# Fitting an antibody to a DUF302 surface, mutation by mutation

A surface that mixes oily side chains with charged ones poses an awkward problem. Covering the oily parts is usually favorable, but any polar group buried along with them loses its water and needs a new partner. This site on a DUF302 domain-containing protein from Gammaproteobacteria is such a mixture, with largely nonpolar strands bordered by loops carrying methionine, lysine, aspartate and exposed backbone.

Target sequence: MKASLKSLSDNIAQANDLFYLNNKSLDTVIGIMDKSLRKQGMQAEAISIDCVPLNKKIVFLLHDAKPDQADIAFGNKAGDINSTRQISLSELTVPVILTFMQEYFT

Starting antibody Fv: VH: QVQLVQSGAEVKKPGASVKVSCKAFGYTFTDYSMHWVRQAPGQGLEWVGWIDPDDGGTNYAQKFQGRVTMTRDTSISTAYMELSRLRSDDTAVYYCARQPGFFSILAIWGQGTMVTVSS VL: DIQMTQSPSSVSASVGDRVTIACRASESDVTWLNWYQQRPGKAPQLLIYAAYSLFSGVPSRFSGSGSGTDFTLTINSLQPEDFATYYCQQVNRSHNTFGGGTKLEIK

Here is the predicted structure of the unmutated complex.
């Protein structure tokens, strides 16, 4: 696992734990796509946060072409995107990720 | 290695229904949503809808709402699209396509199924 | 509804030429735009995802750019296998997700 992917994964896991403490009725599932996208021919890795009961999903996409940032999509399982953000990896802190989760899943 | 194999061409009369199949190989069928896209002769691509093969949930383009039904059989890794009350302007090649586990990036496509609707 | 307008609808060019194909969205919040190539009688193939990222195996002569409402696909030094129809697809909102297509023909 690349260091940037591991660092983001650790921050997302911490934000998810904090989110759960205040939102116990909302189960979320974290998915790490460190090799599966590459096997499908993409030059990227991703982490998803799925709120399955709400059919809502946040995807953090790490492109090889832009190694210092993440593209973030807020959407659903079908691939409909409600909104997107581009943000530097250094700004993707636990509080920021938690804010994204609170705003989108609540 | 990953591939989608569709059923053969169909000829139908107006008012009939057609059911196209799409069999998945080389991956866990229930992990990825399956999209259906059609293309009338000489025309562009038109999105029909998707099915989540895990729970059978669907979403259809408004144009097809009420005429299209998407189903799947997880035991044989096969998705289906049924279009009812066919008209001549439903004549098209129907493709299945799979997204990569997030948002509608259609990386894997079936070979297409020609459906011809004629009197 | 986000509508995608491709231009030109067709272009005639020679091997070795540089070709640019445009896609315009009706709303400014389209950021995940994909490009597909379709050769006659074949299924579409993904070329570019997320506006600028090349799919594996796609030659480096293909590039994508743009943001907001305006997106382009560029083919540098056109090859015989590049004569095909090209489609953009917006992934933002699930209404009318494809452009009308651009047919690239040999001059």
């Amino acid at each position: 696992m690349k260091a940037s992917l591991k660092s983001l994964s650790d921050n997302i896991a911490q934000a998810n734990d904090l989110f759960y403490l205040n939102n116990k009725s909302l189960d979320t599932v974290i998915g790490i796509m460190d090799k599966s996208l590459r096997k499908q021919g993409m030059q990227a890795e991703a982490i998803s946060i799925d709120c399955v009961p709400l059919n809502k999903k946040i995807v953090f996409l790490l492109h090889d072409a832009k190694p210092d940032q993440a593209d973030i999509a807020f959407g659903n399982k079908a691939g409909d995107i409600n909104s997107t953000r581009q943000i530097s990896l250094s700004e993707l802190t636990v509080p920021v990720i938690l804010t994204f989760m609170q705003e989108y899943f609540t | 290695q990953v591939q989608l194999v569709q059923s053969g061409a169909e000829v139908k009369k107006p008012g009939a229904s057609v059911k196209v199949s799409c069999k998945a190989f080389g991956y866990t069928f229930t992990d990825y949503s399956m999209h259906w896209v059609r293309q009338a002769p000489g025309q562009g691509l038109e999105w029909v809808g998707w099915i989540d093969p895990d729970d059978g949930g669907t979403n259809y383009a408004q144009k097809f709402q009420g005429r299209v039904t998407m189903t799947r059989d997880t035991s044989i890794s096969t998705a289906y699209m049924e279009l009812s009350r066919l008209r001549s302007d439903d004549t098209a090649v129907y493709y299945c396509a799979r997204q990569p586990g997030f948002f509608s990036i259609l990386a894997i496509w079936g070979q297409g199924t020609m459906v011809t609707v004629s009197s | 509804d986000i509508q995608m307008t491709q231009s030109p609808s067709s272009v005639s060019a020679s091997v070795g030429d540089r070709v640019t194909i445009a896609c315009r969205a009706s709303e400014s919040d389209v950021t995940w735009l994909n490009w597909y190539q379709q050769r006659p009688g074949k299924a579409p193939q993904l070329l570019i995802y997320a506006a600028y990222s090349l799919f594996s195996g796609v030659p480096s002569r293909f590039s994508g750019s743009g943001s907001g409402t305006d997106f382009t696909l560029t083919i540098n030094s056109l090859q015989p296998e590049d004569f095909a129809t090209y489609y953009c697809q917006q992934v933002n909102r699930s209404h009318n997700t494809f452009g009308g297509g651009t047919k690239l023909e040999i001059k």

All structures and binding effects described here were predicted by computer, and experiments might tell a different story. Each candidate was made from the best design so far, called the parent, and compared with it. Antibody residues are labeled heavy or light and numbered sequentially along each chain; unlabeled residues belong to the target.

## 1. Light W32V

The tryptophan at light 32, in CDR-L1, lay across target L61, D71, A73, I81 and T84. With valine in its place, predicted binding was reduced, and the starting design remained the parent.

The candidate could not be placed reliably on the target, leaving its contacts uncertain. Valine was probably too small to cover the patch that the ring had spanned.

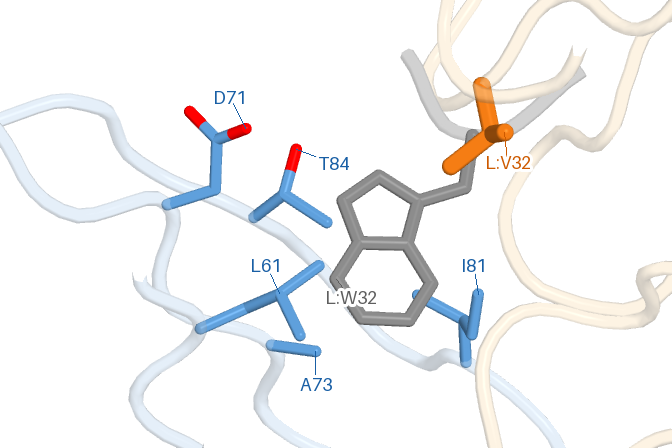
Light W32V beside target L61, D71, A73, I81 and T84, with the old side chain in gray, the new one in orange and target residues in blue. In every panel, a dashed line is a polar contact in that particular model; the discussion ignores those that don't recur across predictions.

## 2. Heavy D52L + light T31I

Heavy D52, in CDR-H2, formed a salt bridge with target K77, while light T31, in CDR-L1, hydrogen-bonded to T84. Predicted affinity rose sharply, and this candidate became the parent.

The leucine rested against K77 and A78, and the isoleucine against T84, R85 and Q86. Lysine has a long hydrocarbon stem and threonine a methyl group, so both can accept nonpolar neighbors. Such packing may have outweighed the lost polar contacts, including hydrogen bonds elsewhere to D80 and Q43, though neither mutation was tested alone here.

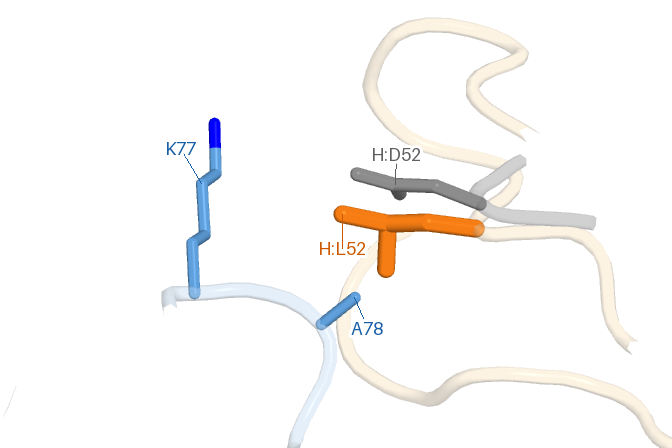
Heavy D52L near target K77 and A78, with the old binder laid onto the new pose.

## 3. Heavy P100A + heavy F103L + heavy A107L + light N96Y

In CDR-H3, heavy P100 touched target Q40 and M42 and made a backbone hydrogen bond to Q40, while heavy F103 contacted V59 and L61. Neither heavy A107 nor light N96, in CDR-L3, had a steady partner. Predicted binding was improved, and all four mutations were carried forward.

Heavy L103 settled against M42 and L61, and heavy L107 reached Q40, whereas heavy A100 and light Y96 only grazed the target. Heavy F102 gained A73 and G75, and heavy Q99 hydrogen-bonded to the G79 backbone. The gain may reflect a better seating of CDR-H3 as a whole.

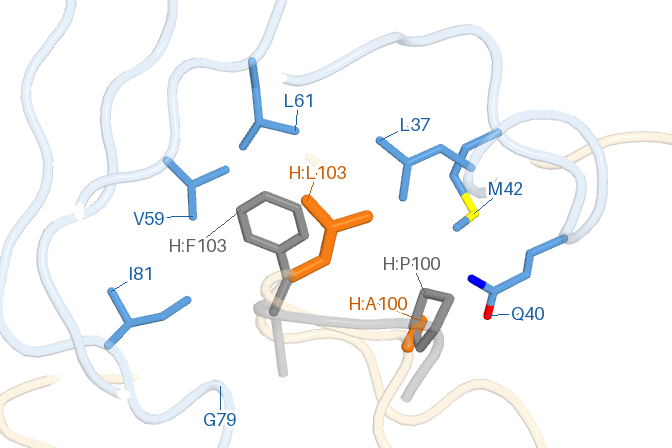
Heavy F103L and heavy P100A among target L37, Q40, M42, V59, L61, G79 and I81.

## 4. Heavy G101T + light Y52N + light S56H + light S94K

Heavy G101 brushed target G79. In CDR-L2, light Y52 leaned on A65 and K66, and light S56 shared a backbone hydrogen bond with G41. Light S94, in CDR-L3, hydrogen-bonded to D80 and the I81 backbone. The candidate was inferior by the score and was dropped.

The threonine bonded to Q40 and the histidine kept the G41 contact, but the asparagine hardly reached K66, and the lysine touched D80 without a hydrogen bond. Heavy F102 also left A73 and G75. Any of these losses could have contributed.

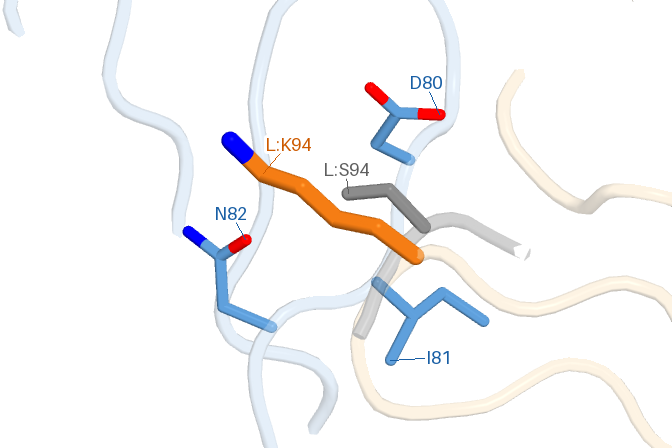
Light S94K with target D80, I81 and N82.

## 5. Heavy F102H + heavy L103F

Within CDR-H3, heavy F102 contacted target K57, V59, A73, G75 and G79, and heavy L103 covered M42 and L61. Predicted affinity fell steeply, so the parent stayed.

The histidine shifted to M33, L37 and L61, while the phenylalanine met M42, A44, L61 and H63. Placing a polar ring among hydrocarbons was plausibly costly, and extra bulk next door may have displaced the loop.

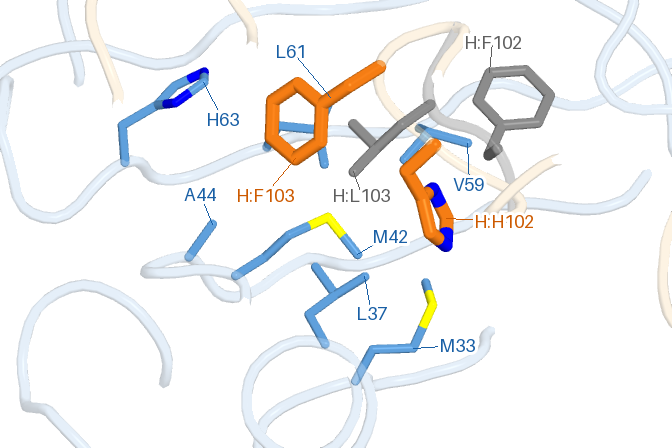
Heavy F102H and heavy L103F amid target M33, L37, M42, A44, V59, L61 and H63.

## 6. Light Y49R

Light Y49, a framework residue, lay against target M42 and hydrogen-bonded to the Q43 backbone. Arginine gave much lower predicted affinity and was not kept.

No dependable binding geometry emerged. Tyrosine offers a ring for methionine and a hydroxyl for the backbone, a combination that a flexible, charged side chain probably could not reproduce.

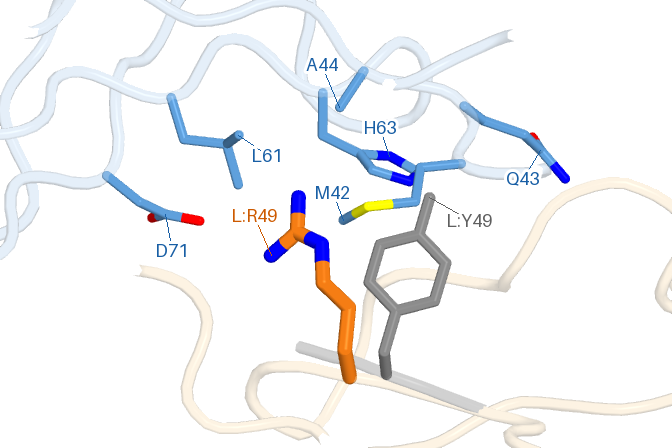
Light Y49R near target M42, Q43, A44, L61, H63 and D71.

## 7. Heavy S33G + heavy S104I

Heavy S33, in CDR-H1, hydrogen-bonded to the backbone of target A78, while heavy S104, in CDR-H3, skimmed I81. Predicted binding was greatly reduced, and both serines were retained.

Glycine made no lasting contact, and isoleucine pressed on G79. Light Y96 gained a hydrogen bond to D80, but heavy Q99 lost its bond to G79, and heavy F102 left A73 and G75. The missing hydroxyl, the added bulk or both may have spoiled the fit to this target loop.

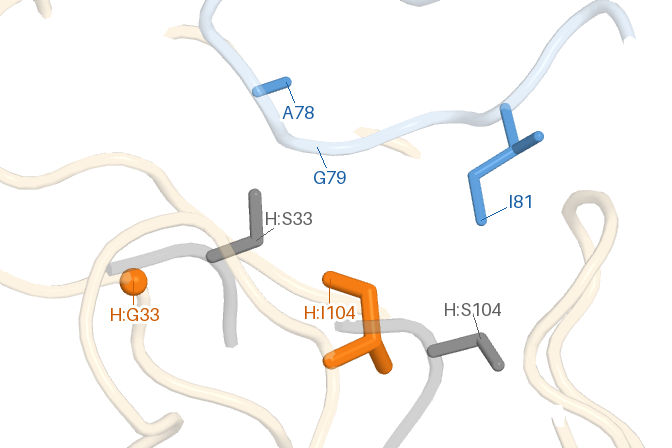
Heavy S104I and heavy S33G around target A78, G79 and I81.

## 8. Heavy S104A + light S94K

Heavy S104 had only a glancing contact with target I81, whereas light S94 bonded to D80 and the I81 backbone. Predicted affinity decreased, leaving the parent in place.

Alanine likewise just brushed I81. Lysine lay against D80 without forming a salt bridge, and the serine's hydrogen bonds disappeared. Candidate 4 also lost that D80 bond, which casts suspicion on light S94K without isolating it.

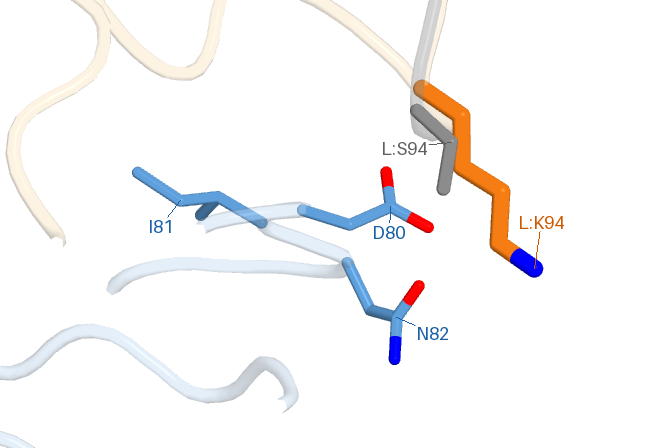
Light S94K alongside target D80, I81 and N82.

## 9. Heavy L52F

The leucine at heavy 52 sat against target K77 and A78. Phenylalanine proved superior by the score, making this the new parent.

The ring touched the same residues, perhaps covering the lysine stem and alanine methyl more fully. Elsewhere, heavy L107 gained M42 and light I31 gained I81, while heavy D55 lost its salt bridge to K77 and light W32 lost contact with D71.

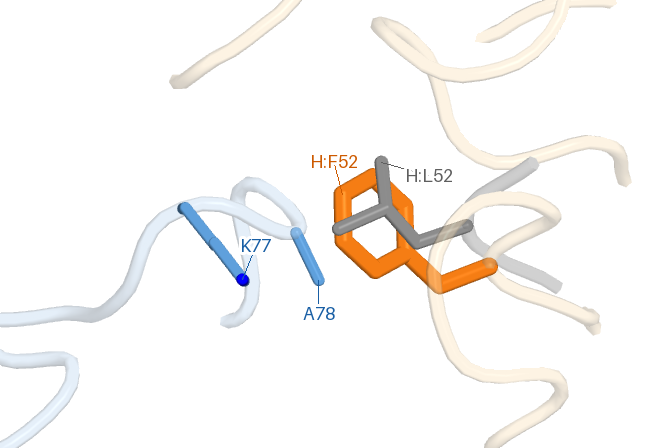
Heavy L52F beside target K77 and A78.

## 10. Heavy F52L + heavy D54E + heavy L107E + light L54I

Heavy F52 covered target K77 and A78, heavy D54 formed a salt bridge with K77, heavy L107 contacted M42, and light L54 grazed Q43. Together the mutations caused a large fall in predicted affinity and were discarded.

Heavy L52 and heavy E54 kept their positions' partners, and light I54 made a backbone hydrogen bond to Q43. Heavy E107, however, left M42 and scarcely reached Q40, and heavy R98 lost its bond to Q40. Undoing the previous gain likely explained part of the fall, and a charge near M42 may have added to it.

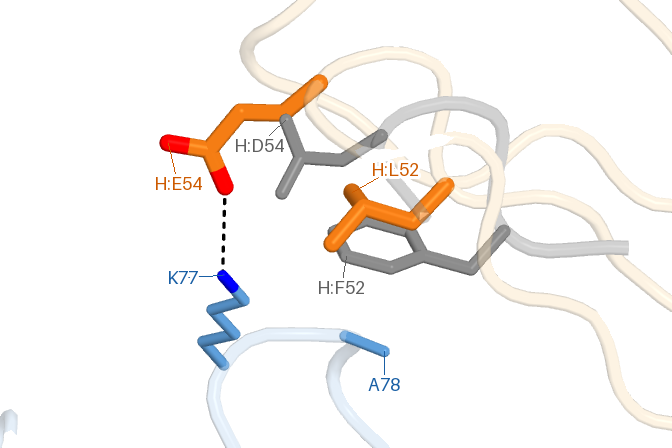
Heavy F52L and heavy D54E with target K77 and A78.

## 11. Heavy S33Y

The small serine at heavy 33 hydrogen-bonded to the target's A78 backbone. With tyrosine, predicted affinity was far lower, and the parent stood.

The modelled complex was too uncertain to assign contacts. A large ring may simply not fit where the antibody comes so close to the target backbone.

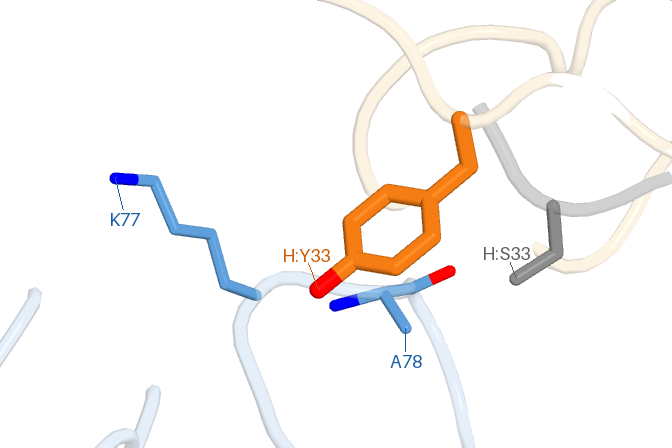
Heavy S33Y next to target K77 and A78.

## 12. Heavy F52D

This mutation restored the starting aspartate where heavy F52 lay on target K77 and A78. Predicted affinity decreased sharply, so phenylalanine stayed.

Aspartate re-formed the salt bridge to K77 and touched A78. With heavy D54 already pairing with that lysine in the parent, another acid probably offered little in return for shedding its water. Candidates 2 and 9 fit the same preference for nonpolar coverage here.

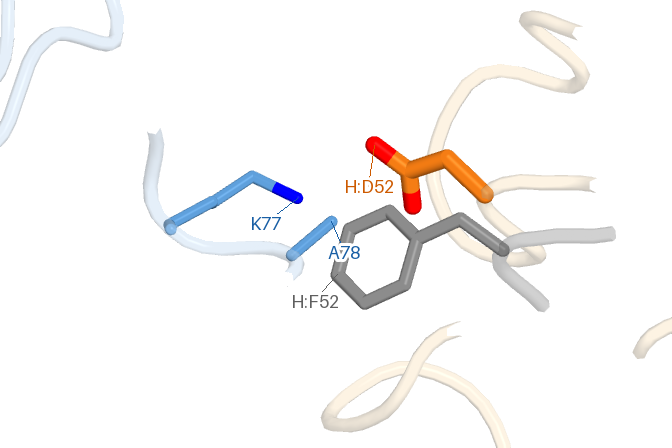
Heavy F52D against target K77 and A78.

## 13. Heavy F52D + light W32F + light Y52F + light F55L

Heavy F52 contacted target K77 and A78, and light W32 covered L61, I81 and T84. In CDR-L2, light Y52 touched K66, and light F55 spanned Q40, G41 and M42. Predicted binding was reduced, and none of the mutations was kept.

The aspartate again paired with K77, and light L55 held only G41. Light F32 kept the tryptophan's partners and added D71 and A73, while light F52 met H63, A65 and K66. The decline was milder than for heavy F52D alone, suggesting that the light mutations together partly compensated.

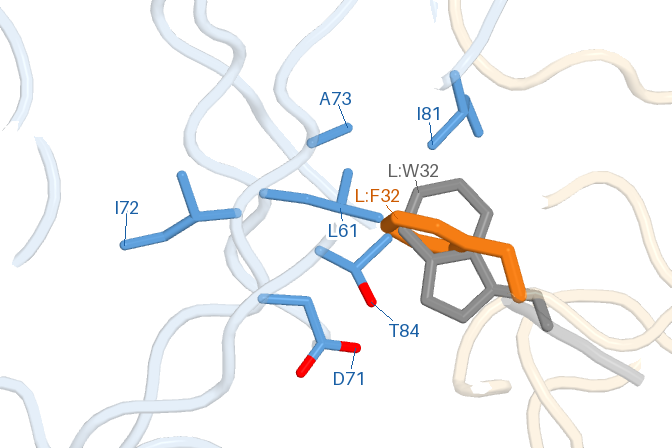
Light W32F among target L61, D71, I72, A73, I81 and T84.

## 14. Heavy S33K

Lysine replaced the heavy-chain serine that bonded to the backbone of target A78. Predicted affinity fell, and the parent was retained.

The lysine lay along A78 and formed a salt bridge with D80. That pairing apparently did not repay the lost backbone hydrogen bond, which fits the outcomes of the glycine and tyrosine candidates.

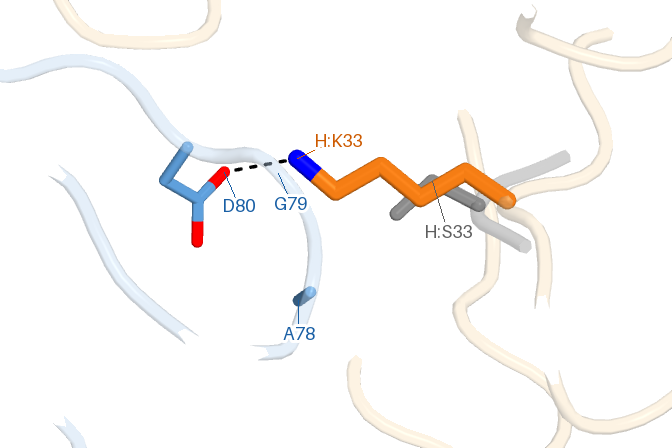
Heavy S33K near target A78, G79 and D80.

## 15. Heavy I105V

Heavy I105, in CDR-H3, rested on target M42. Predicted binding was essentially unchanged with valine, and the parent kept its isoleucine.

The shorter side chain only grazed M42. Other antibody residues around that methionine may have made the contact dispensable.

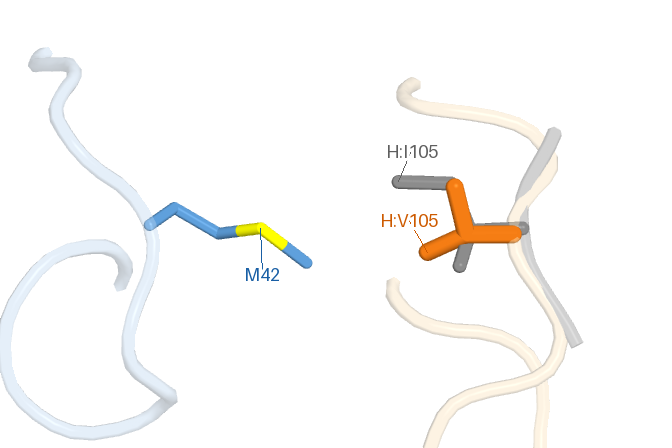
Heavy I105V beside target M42.

## What this target wants from a binder

The best design was candidate 9, with far higher predicted affinity than the start and a confidently modelled interface. It carried heavy D52F + heavy P100A + heavy F103L + heavy A107L + light T31I + light N96Y.

Final sequence: VH: QVQLVQSGAEVKKPGASVKVSCKAFGYTFTDYSMHWVRQAPGQGLEWVGWIFPDDGGTNYAQKFQGRVTMTRDTSISTAYMELSRLRSDDTAVYYCARQAGFLSILLIWGQGTMVTVSS VL: DIQMTQSPSSVSASVGDRVTIACRASESDVIWLNWYQQRPGKAPQLLIYAAYSLFSGVPSRFSGSGSGTDFTLTINSLQPEDFATYYCQQVNRSHYTFGGGTKLEIK

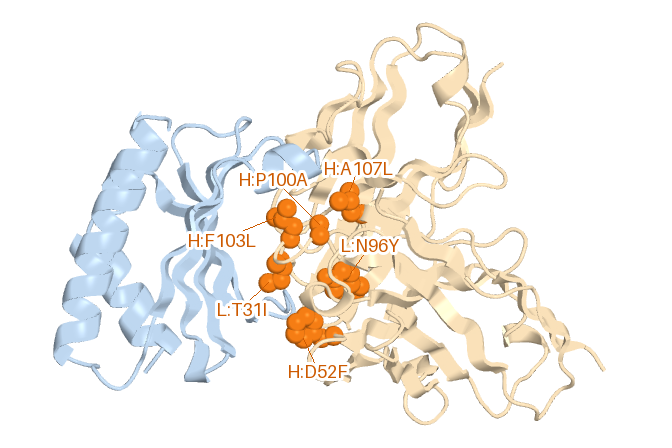
The whole final complex, with the target in pale blue, the binder in pale orange and side chains that differ from the start as orange spheres.

The predictions favor broad nonpolar coverage. The clearest case was heavy 52, where phenylalanine over target K77 and A78 outperformed both leucine and a salt-bridging aspartate. They also favor an aromatic ring at light 32 over L61, I81 and T84, and tyrosine at light 49 against M42 and the Q43 backbone. Grouped mutations give more tentative support to heavy F102 on V59, light I31 on I81 and T84, and heavy L103, heavy L107 and light F55 around M42. Heavy 105 accepted either isoleucine or valine.

Along the target loop from A78 to I81, the predictions favor small hydrogen-bonding side chains: serine at heavy 33 and, less certainly, at light 94. They argue against shrinking light 32 to valine, adding bulk at heavy 33, placing charges beside M42, or trading close packing or a backbone hydrogen bond for a salt bridge.